# Mutations at the interface of a nanobody and a heat-shock protein

The target is a heat-shock protein from Alphaproteobacteria, possibly a single domain of it: MKVFHVSIISKKTLSANHNRLDKWLWHARFFRTRGLAQQLCKKQIIRVNGVRVIKANTTIKKDDILTFPKGNKIIVIKIIEIPKTRLSAKNSISLFEEVKL

The starting binder is a 123-residue nanobody: QVQLQESGGGLVQAGGSLRLSCTASGRTFSTNPMGWFRQAPGKEREFVATVTAFIGMTDYADSVKGRFTISRDNAKNTVYLQMNSLKPEDTAVYYCAAKDRRYRNYLNPSYYWGQGTQVTVSS

In silico complex, binder last:
Amino acid sequence: MKVFHVSIISKKTLSANHNRLDKWLWHARFFRTRGLAQQLCKKQIIRVNGVRVIKANTTIKKDDILTFPKGNKIIVIKIIEIPKTRLSAKNSISLFEEVKL
Amino acid sequence: QVQLQESGGGLVQAGGSLRLSCTASGRTFSTNPMGWFRQAPGKEREFVATVTAFIGMTDYADSVKGRFTISRDNAKNTVYLQMNSLKPEDTAVYYCAAKDRRYRNYLNPSYYWGQGTQVTVSS
């Protein structure tokens, strides 16, 4: 009973932590640091499924479409996977697919 | 029958440059990320560089940043690796790779592989 409650709480906390938009952008290596990804989210210039992100802790899910600027380009991608840890360069390109609009 | 064909390998002195090319046939990869890997004798195959299909976002292994540049020409179904300031430790067989989008497991990504081209950098 006690162990069951702790396990449920731990899983919920871990899941919510890794589903954040700012964390995912960092995991996918769109930004060098998590702080840069957070700053972009706070500027409210990112769209998730066409809707502008309003909250810094926005939760994302697989198949969400992200639209945001980076440099002089507008990036449109589909989320394929949401990892629990930051991946190497060779594996991070598997976290998303480019969307041609 | 998907085929990736590398070219441009060879022997070069340390400090020199080489440009590798990889042309795909049997299908287009205009929507697939492409990249380069290398394998030195007695070592595991390691990542070198990758480029996305049309955004043009690139990434590199730390050991080659600032010396190697990946690019692609989707009209020619070709990816390039410009290798500058070559060092003896860059000696390896270089493999072209295209991401296999049918397999979405990011922990074990699948690639189509070329046959490889030898790059040898003498001291």

Numbering is sequential along each chain rather than by an antibody scheme. At the outset, the binder's CDR2 lies against target strand residues K73, I75, F96 and E98. Its framework and CDR3 meet a target helix at A89, K90 and I93 to L95, with CDR3 also reaching the loop around E81.

No binding measurements enter this account; every structure and outcome is a prediction. Mutations are always in the binder, and each trial is compared with the parent, the best design up to that point.

## Trial 1

The variant with I to G at position 55, M to R at 57 and R to L at 101 is predicted to perform worse than the parent. It cannot be placed reliably on the target. In the parent, I55 and M57 cover target I75, F30 and F96, while R101 forms a salt bridge with target E97. Losing either nonpolar contact or charge pairing could be responsible.

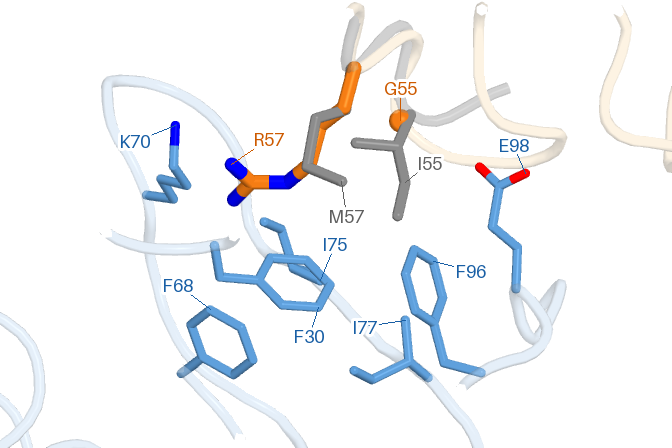
Positions 55 (I to G) and 57 (M to R), overlaid on the parent's pose near target F30, I75, F96 and E98, with old side chains gray, new ones orange and target residues blue. Each close-up shows one of several predicted models, with close polar atoms joined by dashes; some don't hold up in repeat predictions, and the text doesn't count them.

## Trial 2

With A to K at position 53, G to D at 56 and R to M at 101, the modelled association seems to deteriorate. No dependable pose emerges. Two charges enter CDR2, where the A53 backbone hydrogen-bonds to target E98, and methionine cannot pair with target E97.

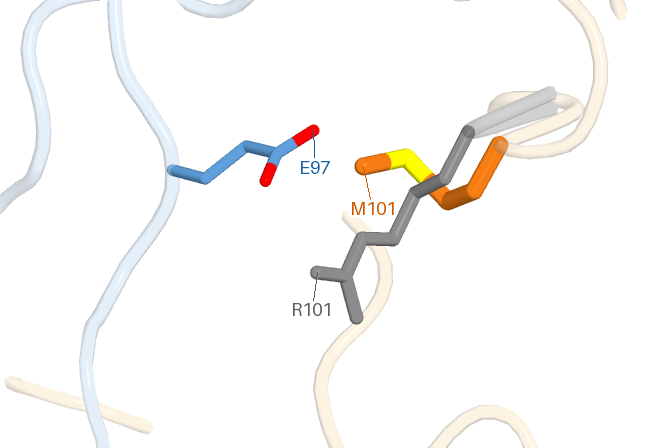
R to M at position 101, overlaid on the parent's pose beside target E97.

## Trial 3

The variant with I to E at position 55, Y to L at 106 and Y to H at 111 is expected to bind more weakly, and its placement is uncertain. Glutamate may be repelled by target E98, and leucine offers less surface than Y106, which spans target E81, P83, L87, S94 and L95. The hydrogen bond from Y111 to the target K90 backbone is also at risk.

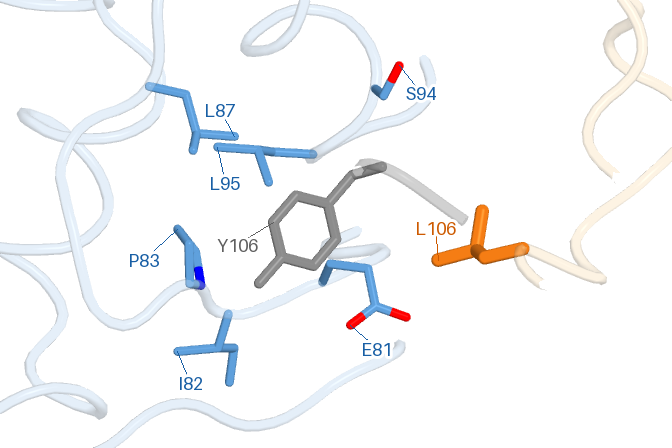
Y to L at position 106, overlaid on the parent's pose among target E81, P83, L87 and L95.

## Trial 4

Changing R to T at position 101, Y to M at 106 and Y to R at 111 gives a variant predicted to bind worse. Its orientation is unresolved. CDR3 gives up its partner for target E97 and two contacting rings at once, so the costs cannot be separated.

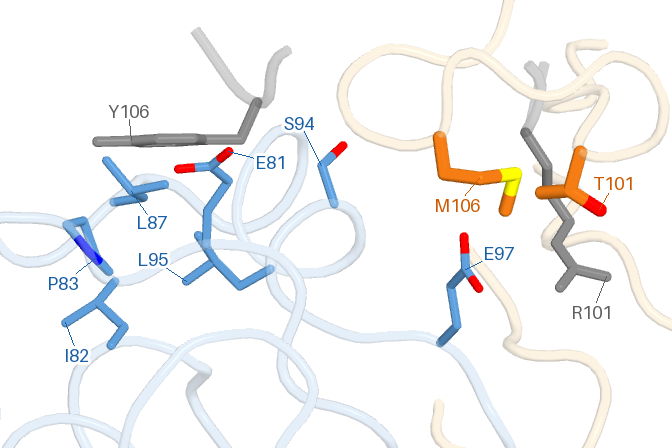
Positions 101 (R to T) and 106 (Y to M), overlaid on the parent's pose near target P83, L87, L95 and E97.

## Trial 5

Judged against the parent, R to G at position 101 gives a looser predicted hold. This mutation alone leaves the pose in doubt. Since leucine, methionine and threonine here also appear in weaker variants, the lost charge opposite target E97 is a plausible common cause.

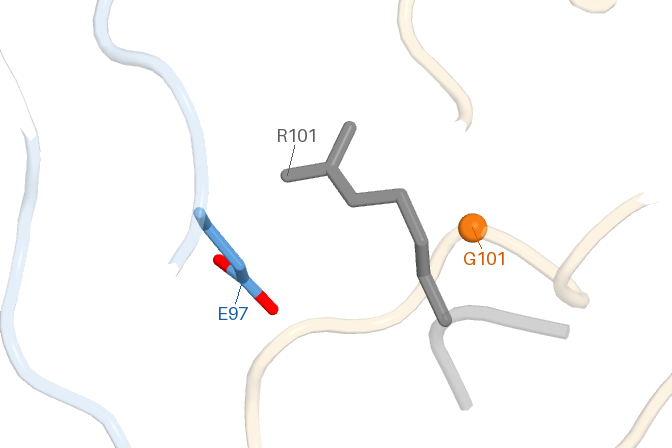
R to G at position 101, overlaid on the parent's pose beside target E97.

## Trial 6

The mutation is I to F at position 55, and the predicted hold becomes far tighter. F55 keeps the backbone hydrogen bonds to target K73 and E98 and the contacts with I75 and E98, and additionally reaches V76. Binder T52 gains a hydrogen bond to target E98, and binder M57 now touches target I75 and E98. The ring probably seats CDR2 more snugly against the strands. This variant becomes the parent.

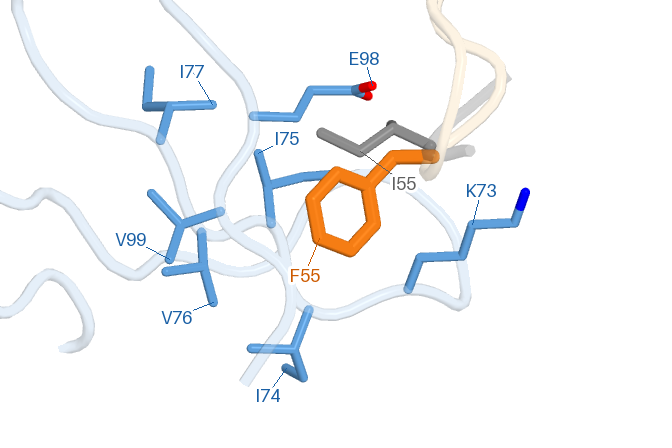
I to F at position 55, with target K73, I75, V76 and E98.

## Trial 7

The variant with M to F at position 57 and R to T at 101 is predicted to perform far worse, with no reliable pose. A rigid ring may fit poorly where M57 lies among target F30, I75, F96 and E98. R101 only grazes target E97 in this parent, although its charge may still matter.

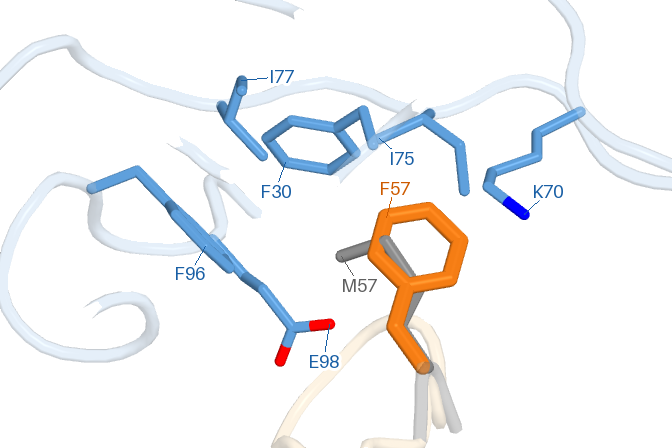
M to F at position 57, overlaid on the parent's pose near target F30, I75 and F96.

## Trial 8

With T to E at position 50, F to I at 55 and D to G at 59, the modelled association seems to weaken. E50 still touches target I93, but I55 no longer reaches target V76, and G59 forfeits the salt bridge with target R29. Binder M57 also loses target I75 and E98, consistent with undoing the gain of trial 6.

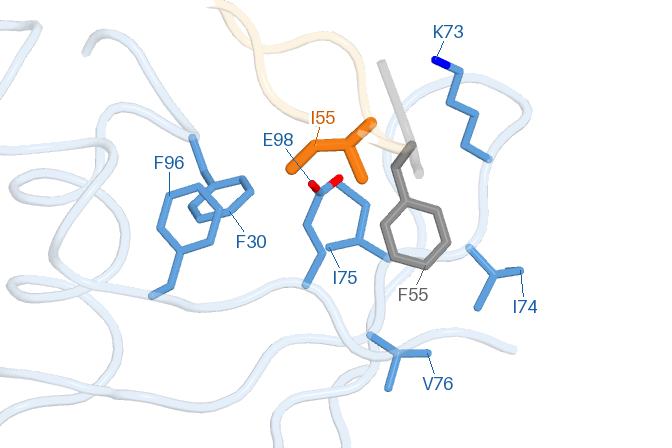
F to I at position 55, with target F30, I75, V76, F96 and E98.

## Trial 9

The variant with T to H at position 52 and F to K at 55 is expected to bind far more weakly. It finds no convincing orientation. Histidine may crowd the space where T52 meets target F96 and E98, while lysine brings a charge to nonpolar target I75 and V76.

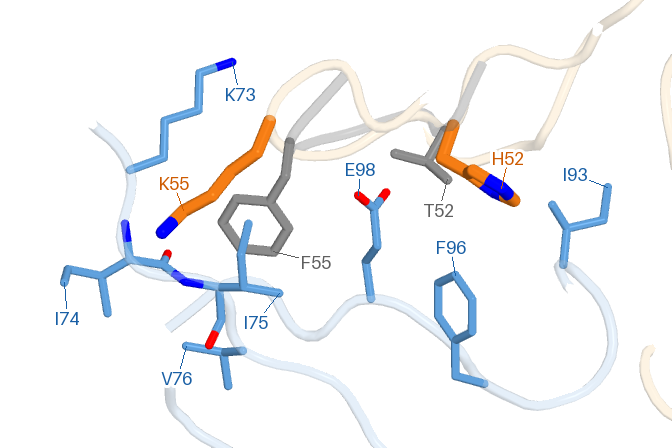
Positions 52 (T to H) and 55 (F to K), overlaid on the parent's pose near target I75, V76, F96 and E98.

## Trial 10

Changing A to V at position 53, Y to H at 106 and Y to D at 111 gives much poorer predicted binding, without a trustworthy pose. Histidine may cover target L87 and L95 less well than tyrosine, aspartate is a poor neighbour for target I93, and valine could disturb the backbone bond to target E98.

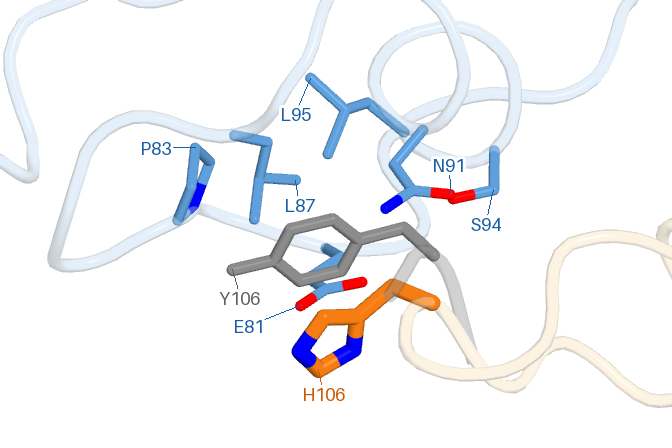
Y to H at position 106, with target E81, P83, L87 and L95.

## Trial 11

With F to Y at position 54, D to P at 59 and K to Y at 99, the predicted hold is neither firmer nor looser. Y54 preserves the contacts with target E98 and K100. P59 trades the salt bridge with target R29 for contact with I93, and Y99 merely brushes target S94. New contacts from binder Y106 and P109 to target N91 may offset the losses. The parent is retained.

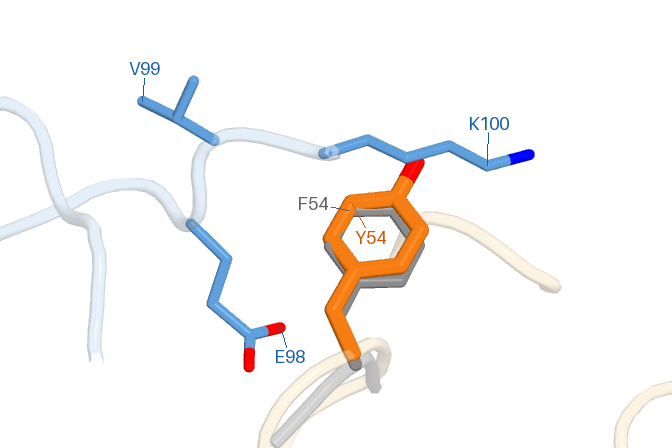
F to Y at position 54, with target E98, V99 and K100.

## Trial 12

The mutations are P to V at position 33 and Y to W at 106, and the computed hold is looser. V33 rests against target I93, and W106 hydrogen-bonds to target E81 and S94. However, the larger ring loses target P83, L87 and L95, suggesting that these new bonds do not replace the nonpolar packing.

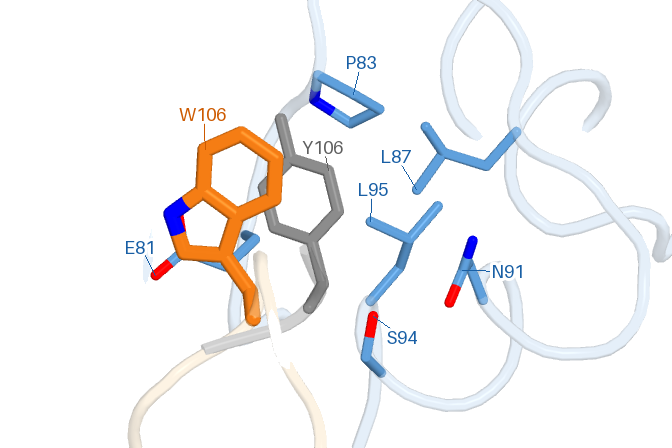
Y to W at position 106, with target E81, P83, L87, S94 and L95.

## Trial 13

The variant with L in place of F at position 55 is predicted to perform far worse. Its placement is unreliable, although leucine is nonpolar and isoleucine supported a pose. The surface around target I75 and V76 therefore appears to select for shape as well as hydrophobicity.

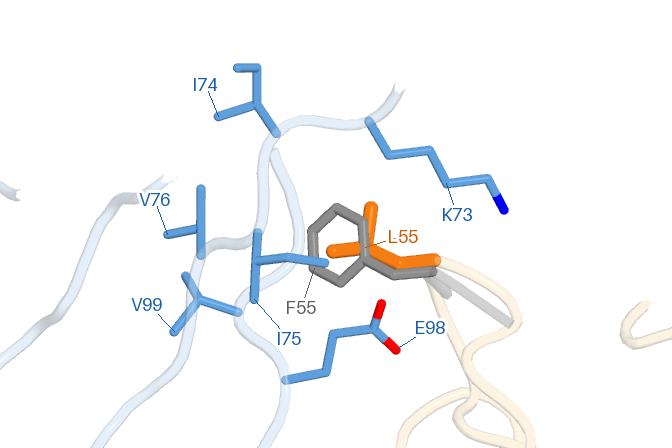
F to L at position 55, with target K73, I75, V76 and E98.

## Trial 14

With L to E at position 107 and Y to F at 111, the modelled association seems to improve. Y111 only skims target K90 and I93, whereas F111 settles against both, and binder P109 gains target K90 and N91. E107 makes only marginal contact with target N91. Closer packing on the helix may explain the gain, though neither mutation is tested alone. Both are carried forward.

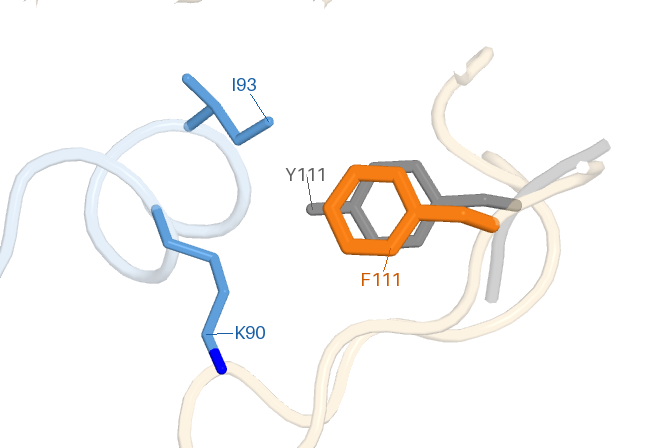
Y to F at position 111, with target K90 and I93.

## Trial 15

The variant with T to W at position 50, M to F at 57 and R to V at 104 is expected to bind more weakly. W50 adds contact with target F96 and a hydrogen bond to the A89 backbone. Meanwhile, F57 loses target E98, V104 drops the salt bridge that R104 makes with target E97 in this parent, and binder F111 leaves the helix. The bulkier residues may shift the nanobody.

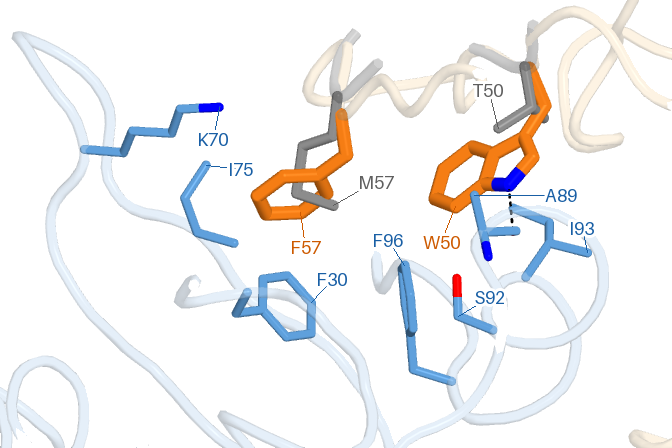
Positions 50 (T to W) and 57 (M to F), with target F30, I75, A89, I93 and F96.

## Trial 16

Changing F to W at position 54 and Y to D at 106 gives far worse predicted binding, and no pose can be trusted. Aspartate would place a charge beside target E81 and leave L87 and L95 uncovered. The effect of tryptophan near target K100 cannot be separated from this.

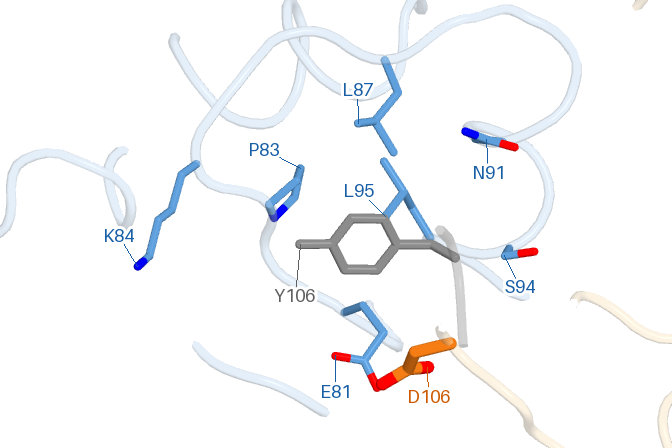
Y to D at position 106, overlaid on the parent's pose among target E81, P83, L87 and L95.

## Trial 17

With G to W at position 56 and K to R at 99, the predicted hold is far looser. W56 scarcely meets target K73 and E98, and R99 exchanges contact with target I93 for a hydrogen bond to S94. These modest differences do not explain so large a decline.

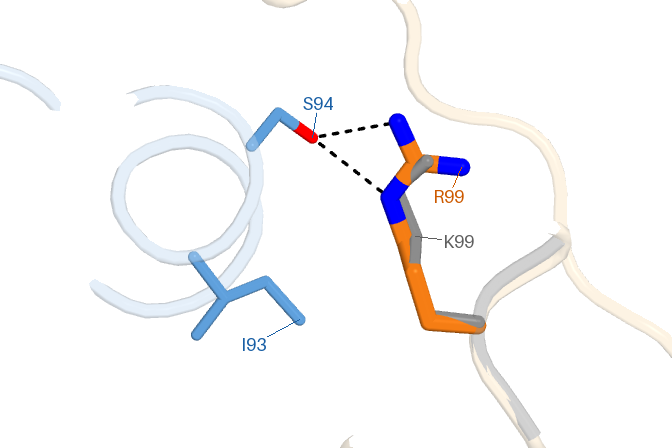
K to R at position 99, with target I93 and S94.

## Trial 18

The mutations are F to V at position 54, G to H at 56 and R to H at 104, and the predicted hold is tighter. V54 retains the backbone bond to target E98 and contact with K100, while H56 lies at the fringe of the interface. H104 keeps target I80 but gives up the salt bridge with E97, and binder Y106 gains a backbone hydrogen bond to target N91. The contacts do not clearly account for the improvement. All three mutations are kept.

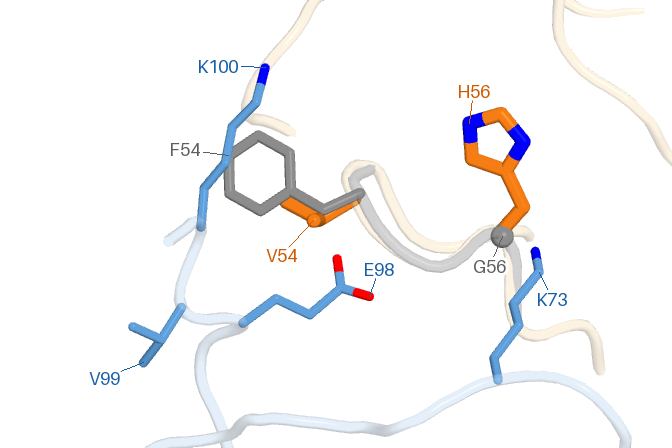
Positions 54 (F to V) and 56 (G to H), with target K73, E98 and K100.

The variant from trial 18 is the best overall, with a confidently modelled interface and far better predicted binding than the start. It carries V54, F55, H56, H104, E107 and F111: QVQLQESGGGLVQAGGSLRLSCTASGRTFSTNPMGWFRQAPGKEREFVATVTAVFHMTDYADSVKGRFTISRDNAKNTVYLQMNSLKPEDTAVYYCAAKDRRYHNYENPSFYWGQGTQVTVSS

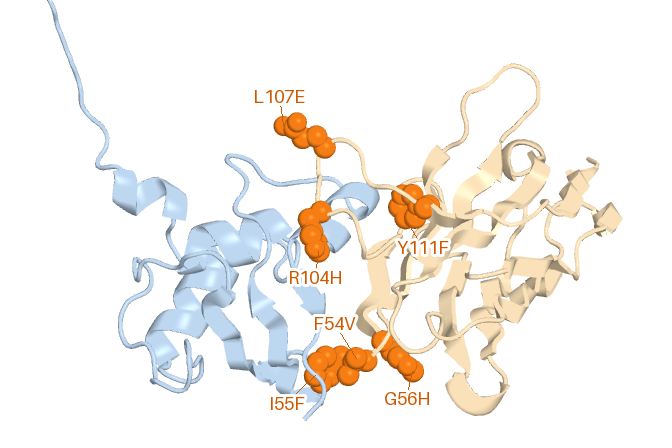
The final complex, with the target pale blue, the binder pale orange and side chains that differ from the start as orange spheres.

## What the predictions favor

The predictions favor a CDR2 whose backbone at positions 53 to 55 hydrogen-bonds to target E98 and K73. The clearest side-chain preference is phenylalanine at 55, over target I75 and V76, flanked by a small polar T52 and a flexible M57. Position 54 accommodates valine, phenylalanine or tyrosine.

In CDR3, they favor arginine at 101 opposite target E97 and tyrosine at 106 across target P83, L87 and L95. Phenylalanine at 111, introduced together with E107, suits target K90 and I93. The salt bridges from binder positions 59 and 104 appear less essential.

The clearest mutations to avoid are leucine at 55 and glycine at 101. Other replacements of R101 or Y106, charges at 55 and extra bulk at 50, 52 or 57 also accompany weaker predicted binding, though only in combination with other mutations.